# Reading the interface between a minibinder and a glutaredoxin domain

Our target is a glutaredoxin domain-containing protein from Salimicrobium jeotgali, and the sequence we use may cover just one domain of it.

Here is the target: MNQPKIYLYGSLRCIHCENAKKWLKDNGFNYEYMDVDKLENINTIKSYNVNVIPFILIKYPNGTEKHFVGFKEDDLLKTLT

And here is our starting minibinder, 67 residues long: NPPKFPLGDRILRLVRAAKTRAKKKDLIDSFKVYWPVMSNAISDEKELAALNRLMTKLDKEMIAELN

Folding the sequences together gives this model.
Amino acid sequence: MNQPKIYLYGSLRCIHCENAKKWLKDNGFNYEYMDVDKLENINTIKSYNVNVIPFILIKYPNGTEKHFVGFKEDDLLKTLT
Amino acid sequence: NPPKFPLGDRILRLVRAAKTRAKKKDLIDSFKVYWPVMSNAISDEKELAALNRLMTKLDKEMIAELN
């Protein structure tokens, strides 16, 4: 296990979330889609004091985390490469 | 028929059923995150109107519980 776990919080109603899904897939990054129409996913975003999607949470094997508010391709690429 | 905003409708039902003021407040706080998340993501006027009607119902619950 060497790759971080990527969680994309979003909605099908959100074009920027759909763009983030396509970008992750096209660049070969595995991710778990966290639908914000589920209470636990809204509560996770709330715990980060965030109220905007897409919200991208990255968890590393060593237990550290990084997150992004909004879809920021350049920042994501720097973090994931 | 299925609701347009399943989580929004579920939160409203849970607020109405909640037995403590603290549980109701926690659910309302979760909806306060949900509403801007969805309203900022949606561009369709009919979907926004449906979301705003749901918010109106929740405002009534919030006023009844926090006063």

Much of the site lies in the target's loops, at S11, R13 and C14, from V36 to K38, and from V50 to I53. Target L39, I42, N43 and K46 add a helical surface. Every structure and outcome here is computed rather than measured, with each mutation's effect inferred from how a model rates the predicted interface.

All mutations are in the binder, and we compare each design with the best so far, which we call the baseline.

## 1. L7→Q and I42→R

We begin with two hydrophobic residues. Binder L7, in helix 1, rests against target D37, K38 and L39, while binder I42, in a loop, lies against target R13. With glutamine and arginine in their places, predicted binding is far weaker, and the model finds no reliable arrangement for the complex. Lost hydrophobic packing or repulsion between arginines could be responsible, but we cannot separate the two mutations.

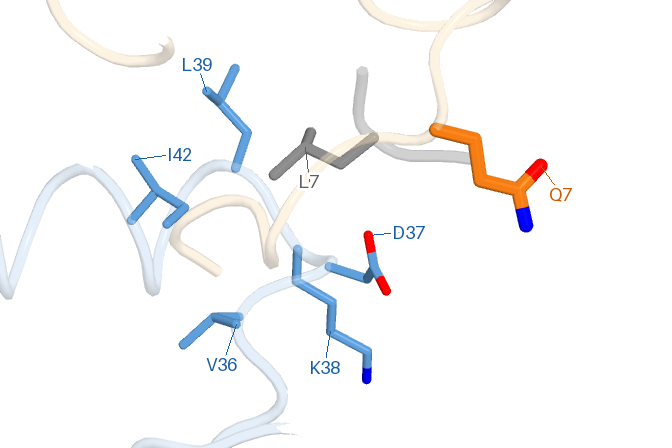
L7→Q is overlaid on the baseline pose near target D37, K38 and L39, with the old side chain gray, the new one orange and target residues blue. Here and below, any dashes link polar atoms that lie close in one sampled model; the discussion ignores those that don't recur across predictions.

## 2. L7→I and E45→P

Now binder L7, against the same three target residues, becomes isoleucine, and E45, in helix 3 with no lasting target contact, becomes proline. The predicted effect is positive, and both mutations enter the baseline.

Binder I7 touches target D37 and L39, and binder M38 gains contact with target S11. Meanwhile, binder V33 loses target N51, and binder E47 loses its salt bridge to target R13. Isoleucine may fit better, or proline may stiffen the backbone; neither is tested alone.

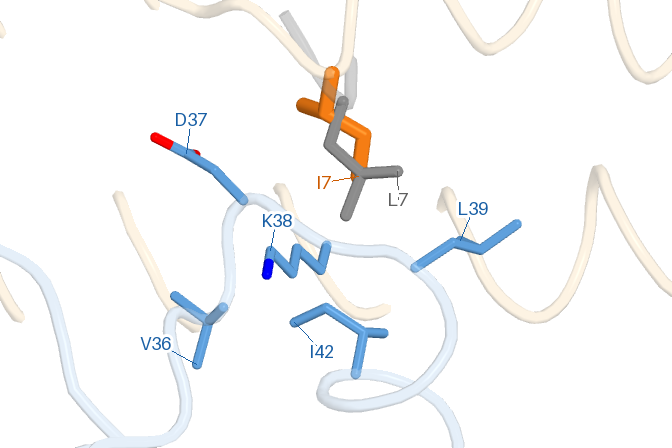
L7→I is shown beside target D37, K38 and L39.

## 3. Y34→H

Binder Y34, in helix 2, hydrogen-bonds to target D37 and presses against target D37 and I42. Histidine here is strongly disfavored by the calculation, leaving no trustworthy model of the complex. Its shorter side chain probably cannot supply both the reach of tyrosine's hydroxyl and the packing of its ring.

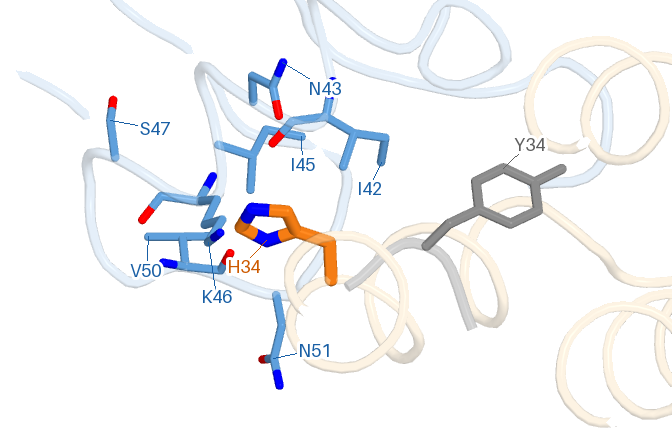
Y34→H is overlaid on the baseline pose, with target I42, K46 and N51 among the residues drawn.

## 4. F5→E and I7→A

Binder F5 lies in a loop against target R13, and binder I7 meets target D37 and L39. Changing them to glutamate and alanine is expected to reduce affinity greatly, and the binder's placement becomes uncertain. Glutamate could in principle pair with arginine, but any such gain seems outweighed by removing hydrophobic surface at two positions.

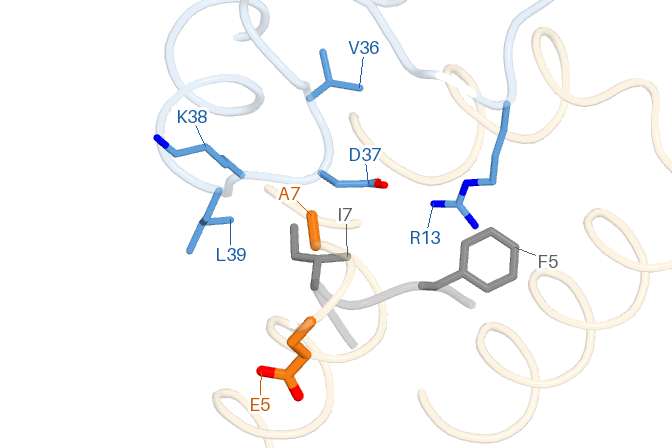
F5→E and I7→A appear with target R13, D37, K38 and L39.

## 5. F5→N and E47→D

Here binder F5, resting on target R13, becomes asparagine, and binder E47, in helix 3 and only grazing that arginine, becomes aspartate. Predicted binding is much weaker, with no dependable pose to inspect. An aromatic ring can stack on arginine's flat guanidinium group, so losing it is a plausible cause, though the shorter acid may contribute.

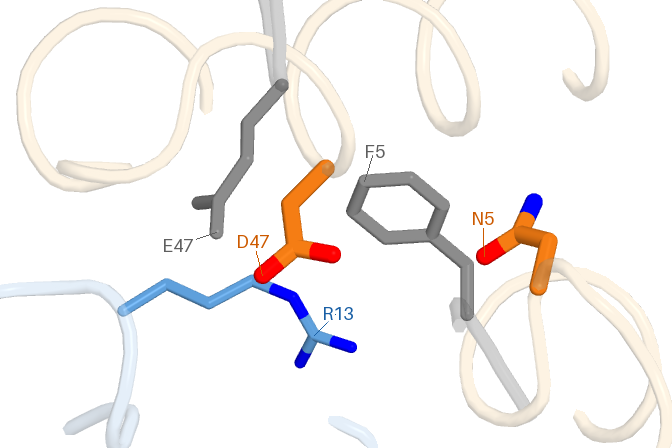
F5→N and E47→D are superimposed on the baseline pose beside target R13.

## 6. F5→G and L27→M

This design removes the binder F5 side chain from target R13 and puts methionine at binder L27, a helix 2 residue that brushes target L39. The predicted effect is strongly negative, and the model cannot place the binder with confidence. Every design lacking F5 fares badly, which points to the ring, although each carries a second mutation.

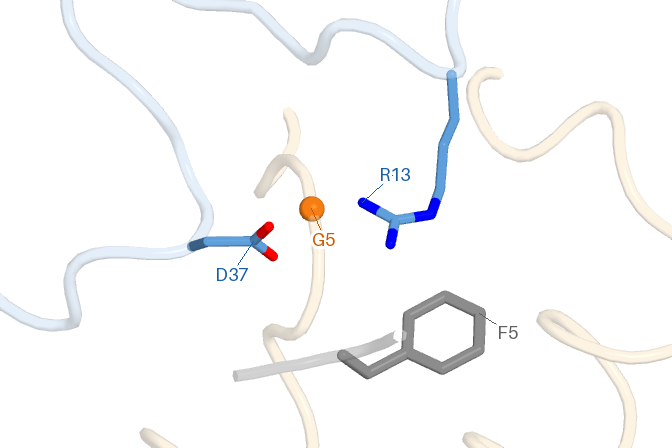
F5→G is laid over the baseline pose near target R13 and D37.

## 7. I42→Q

Binder I42, the loop residue against target R13, now changes alone, to glutamine. The calculation strongly disfavors it and yields no convincing complex. We can infer that this position needs nonpolar packing, which makes sense because arginine offers a hydrocarbon stem as well as a charge.

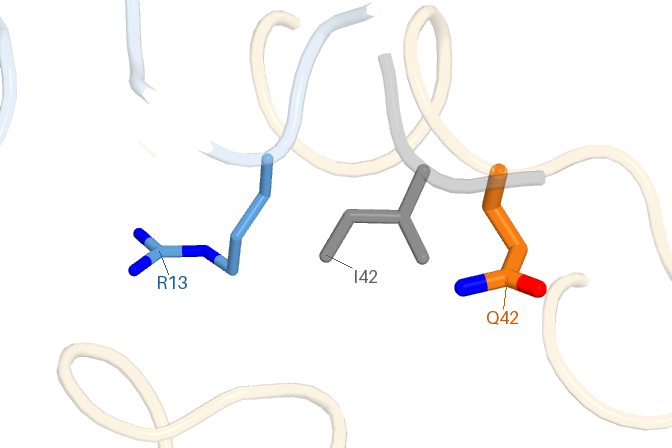
I42→Q is shown next to target R13.

## 8. N40→V

Binder N40, in helix 2, makes only glancing contact with target N51 and V52. With valine there, predicted binding is far weaker and the pose is unreliable. Such light contacts do not explain the result, though valine's modest helix propensity might play a part.

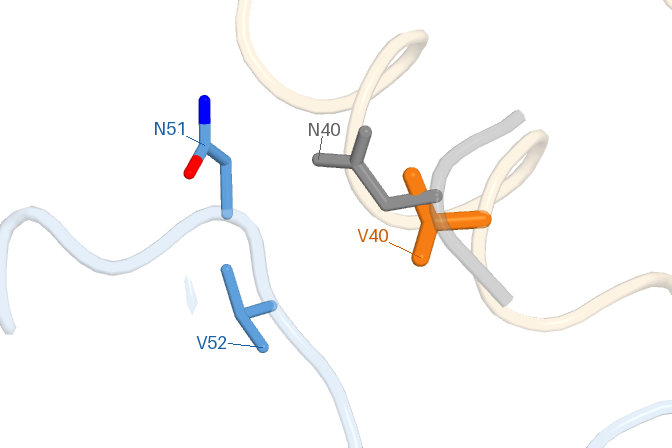
N40→V is overlaid on the baseline pose by target N51 and V52.

## 9. S30→Y

Binder S30, also in helix 2, hydrogen-bonds to target N43. Tyrosine in its place is expected to reduce affinity sharply, and no clear binding mode emerges. Both residues carry a hydroxyl, but tyrosine holds it much farther out, probably sacrificing the short hydrogen bond.

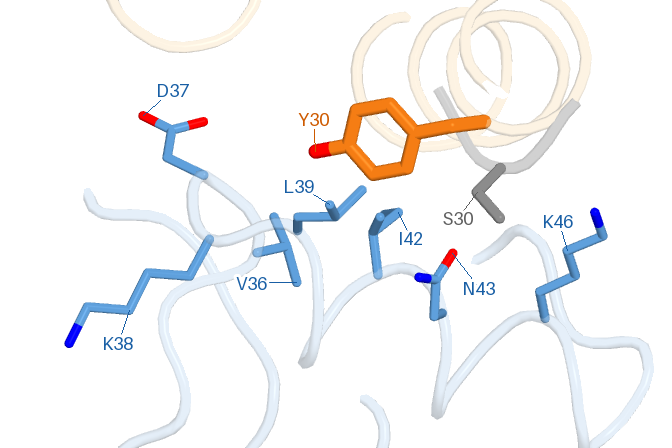
S30→Y appears with target L39, I42, N43 and K46.

## 10. L14→I

Binder L14, in helix 1, just reaches target L39, and here it becomes its isomer, isoleucine. The predicted effect is large and negative, with no secure placement of the binder. That faint contact offers little explanation; perhaps branching nearer the backbone disturbs the binder's own packing.

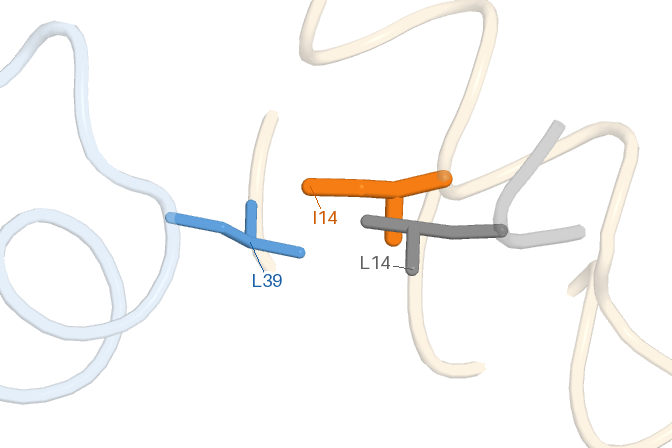
L14→I is superimposed on the baseline pose near target L39.

## 11. S30→W

We return to binder S30 and its hydrogen bond to target N43, this time with tryptophan. Predicted binding is weaker, though the drop is smaller than with tyrosine. The new ring lies against target L39 and I42, and the hydrogen bond is gone. Added packing may repay only part of that loss.

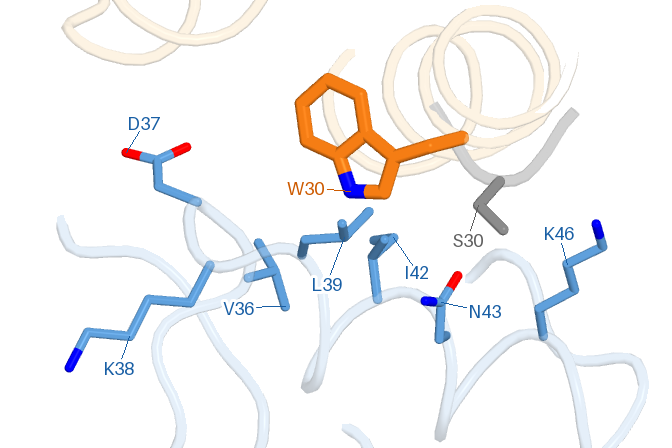
S30→W is drawn with target L39, I42, N43 and K46.

## 12. P36→G

Binder P36 sits within helix 2, scarcely touching target N51. Replacing it with glycine is expected to enhance affinity greatly, and this design becomes the baseline.

Glycine makes equally little contact, but binder I7 now reaches target K38, and binder Y34 reaches target V36. Proline constrains the backbone and lacks the amide hydrogen used in helical hydrogen bonds, so removing it may let the binder settle more closely on the target.

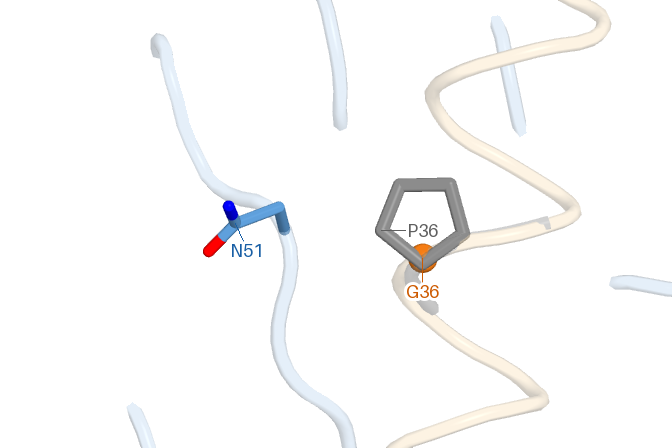
P36→G is shown beside target N51.

## 13. D26→I

Binder D26, in helix 2, forms a salt bridge and a backbone hydrogen bond with target K46. Isoleucine leaves predicted binding about the same, so the baseline stays.

The salt bridge goes, but the backbone bond remains. Binder R10 gains a hydrogen bond to the backbone of target D37, and binder D29 meets target K46. These contacts may compensate, or the salt bridge may contribute little.

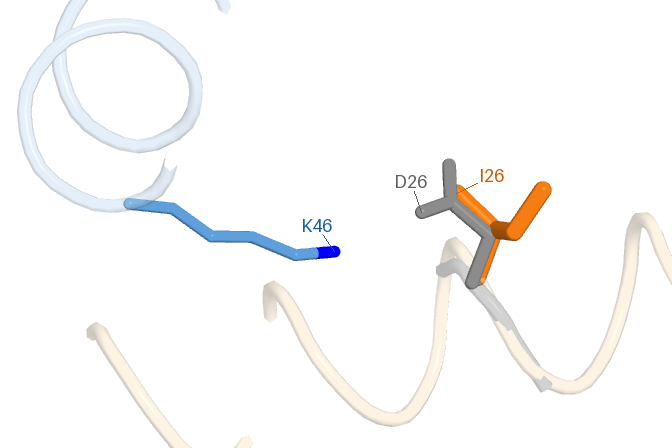
D26→I appears next to target K46.

## 14. G36→Q and M38→Y

Binder G36, skimming target N51, becomes glutamine, and binder M38, in helix 2 against target S11 and R13, becomes tyrosine. The pair is heavily disfavored by the calculation.

Yet the glutamine rests on target N51, and the tyrosine hydrogen-bonds to target S11 and D37 while also touching target R13 and V36. Binder Y34 loses target V36, so the larger side chains may be displacing a better arrangement. Either mutation could be responsible, and extra contacts clearly do not guarantee a better prediction.

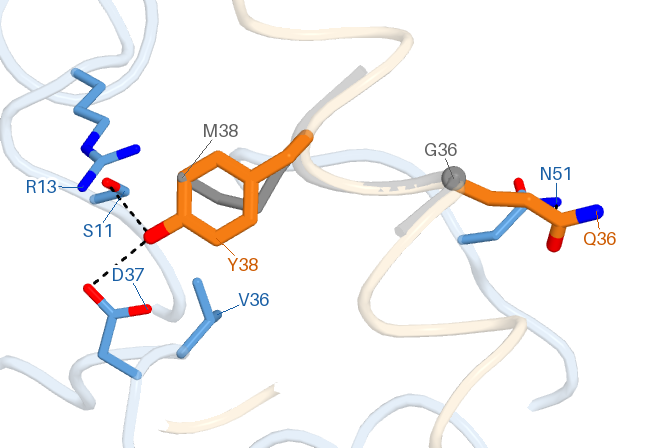
G36→Q and M38→Y are shown with target S11, R13, V36, D37 and N51.

## 15. M38→I

Now binder M38, against target S11 and R13, changes alone to isoleucine. The predicted effect is roughly neutral, and we keep the baseline. Isoleucine only brushes target S11, R13 and V36, and binder I7 loses target L39. Methionine's close packing therefore seems dispensable.

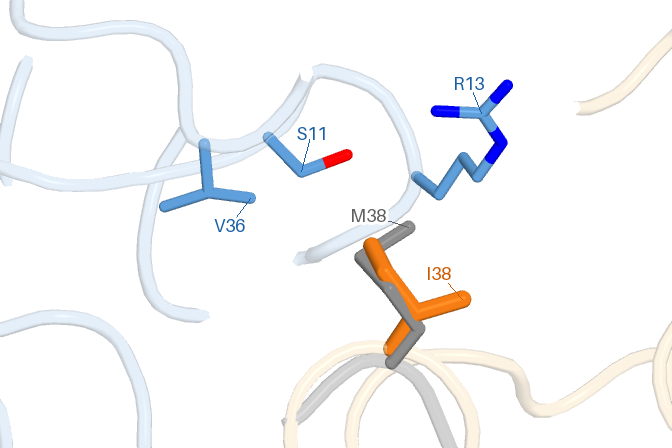
M38→I is drawn near target S11, R13 and V36.

## 16. I7→E

Binder I7 lies across target D37, K38 and L39. With glutamate there, predicted binding is weaker.

Glutamate keeps those neighbors and hydrogen-bonds to the backbone of target L39, while binder N40 gains a bond to the backbone of target N51. However, binder Y34 loses target V36, and binder M38 loses target S11. Placing a negative charge near target D37 and hydrophobic L39 likely costs more than the new bonds return.

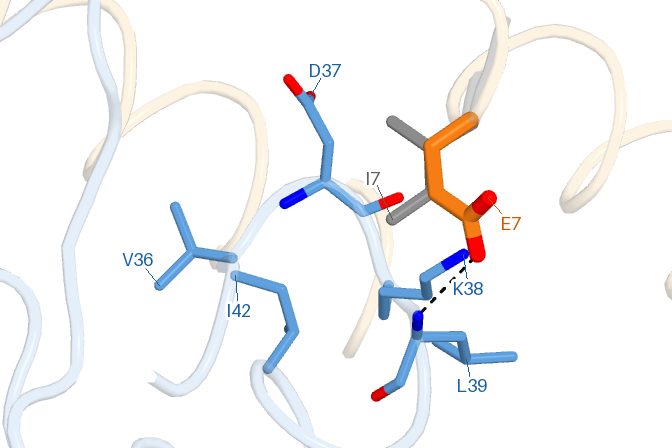
I7→E appears beside target D37, K38 and L39.

## 17. T56→S

Binder T56, in helix 3, has no persistent contact with the target. Serine makes essentially no difference to predicted binding, and the baseline stands. It forms no steady contact either, as we might expect away from the interface.

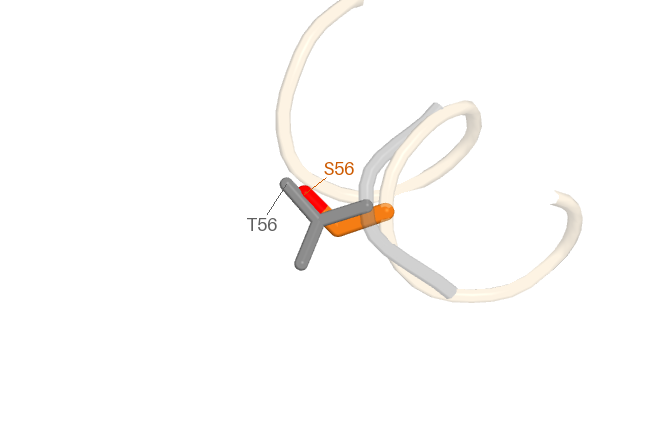
T56→S is shown with no target residue close enough to draw.

## What this target wants from a binder

The best overall is design 12, carrying L7→I, P36→G and E45→P. Its interface is modelled with confidence, and its predicted binding is far stronger than that of the start.

Here is its sequence: NPPKFPIGDRILRLVRAAKTRAKKKDLIDSFKVYWGVMSNAISDPKELAALNRLMTKLDKEMIAELN

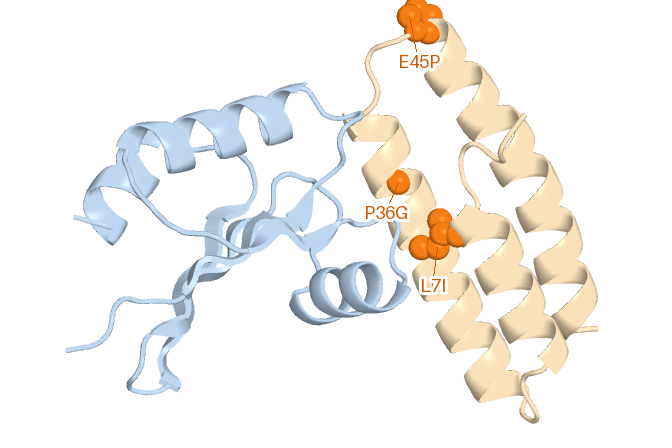
The final complex has the target in pale blue and the binder in pale orange, with side chains that differ from the start as orange spheres.

The predictions favor nonpolar packing around target R13, from binder I42 and probably the ring of F5, alongside a backbone hydrogen bond from binder K4 and a salt bridge from binder E47. They favor a branched hydrophobic residue at binder position 7, which joins binder I11 against target L39.

Along binder helix 2, they favor a small hydrogen-bonding serine at 30, facing target N43 and K46, and tyrosine at 34, bonding to target D37 and touching target V36 and I42. Glycine is preferred to proline at binder position 36. Binder V33, V37 and A41 cover target I42, K46, N51, I53 and C14, though no design tests them.

The calculations tolerate D26→I, M38→I and T56→S. They disfavor large aromatics at binder position 30, histidine at 34, glutamine at 42 and glutamate at 7. They also favor keeping binder L14 and N40, where mutations carry a large predicted cost even though those residues hardly touch the target.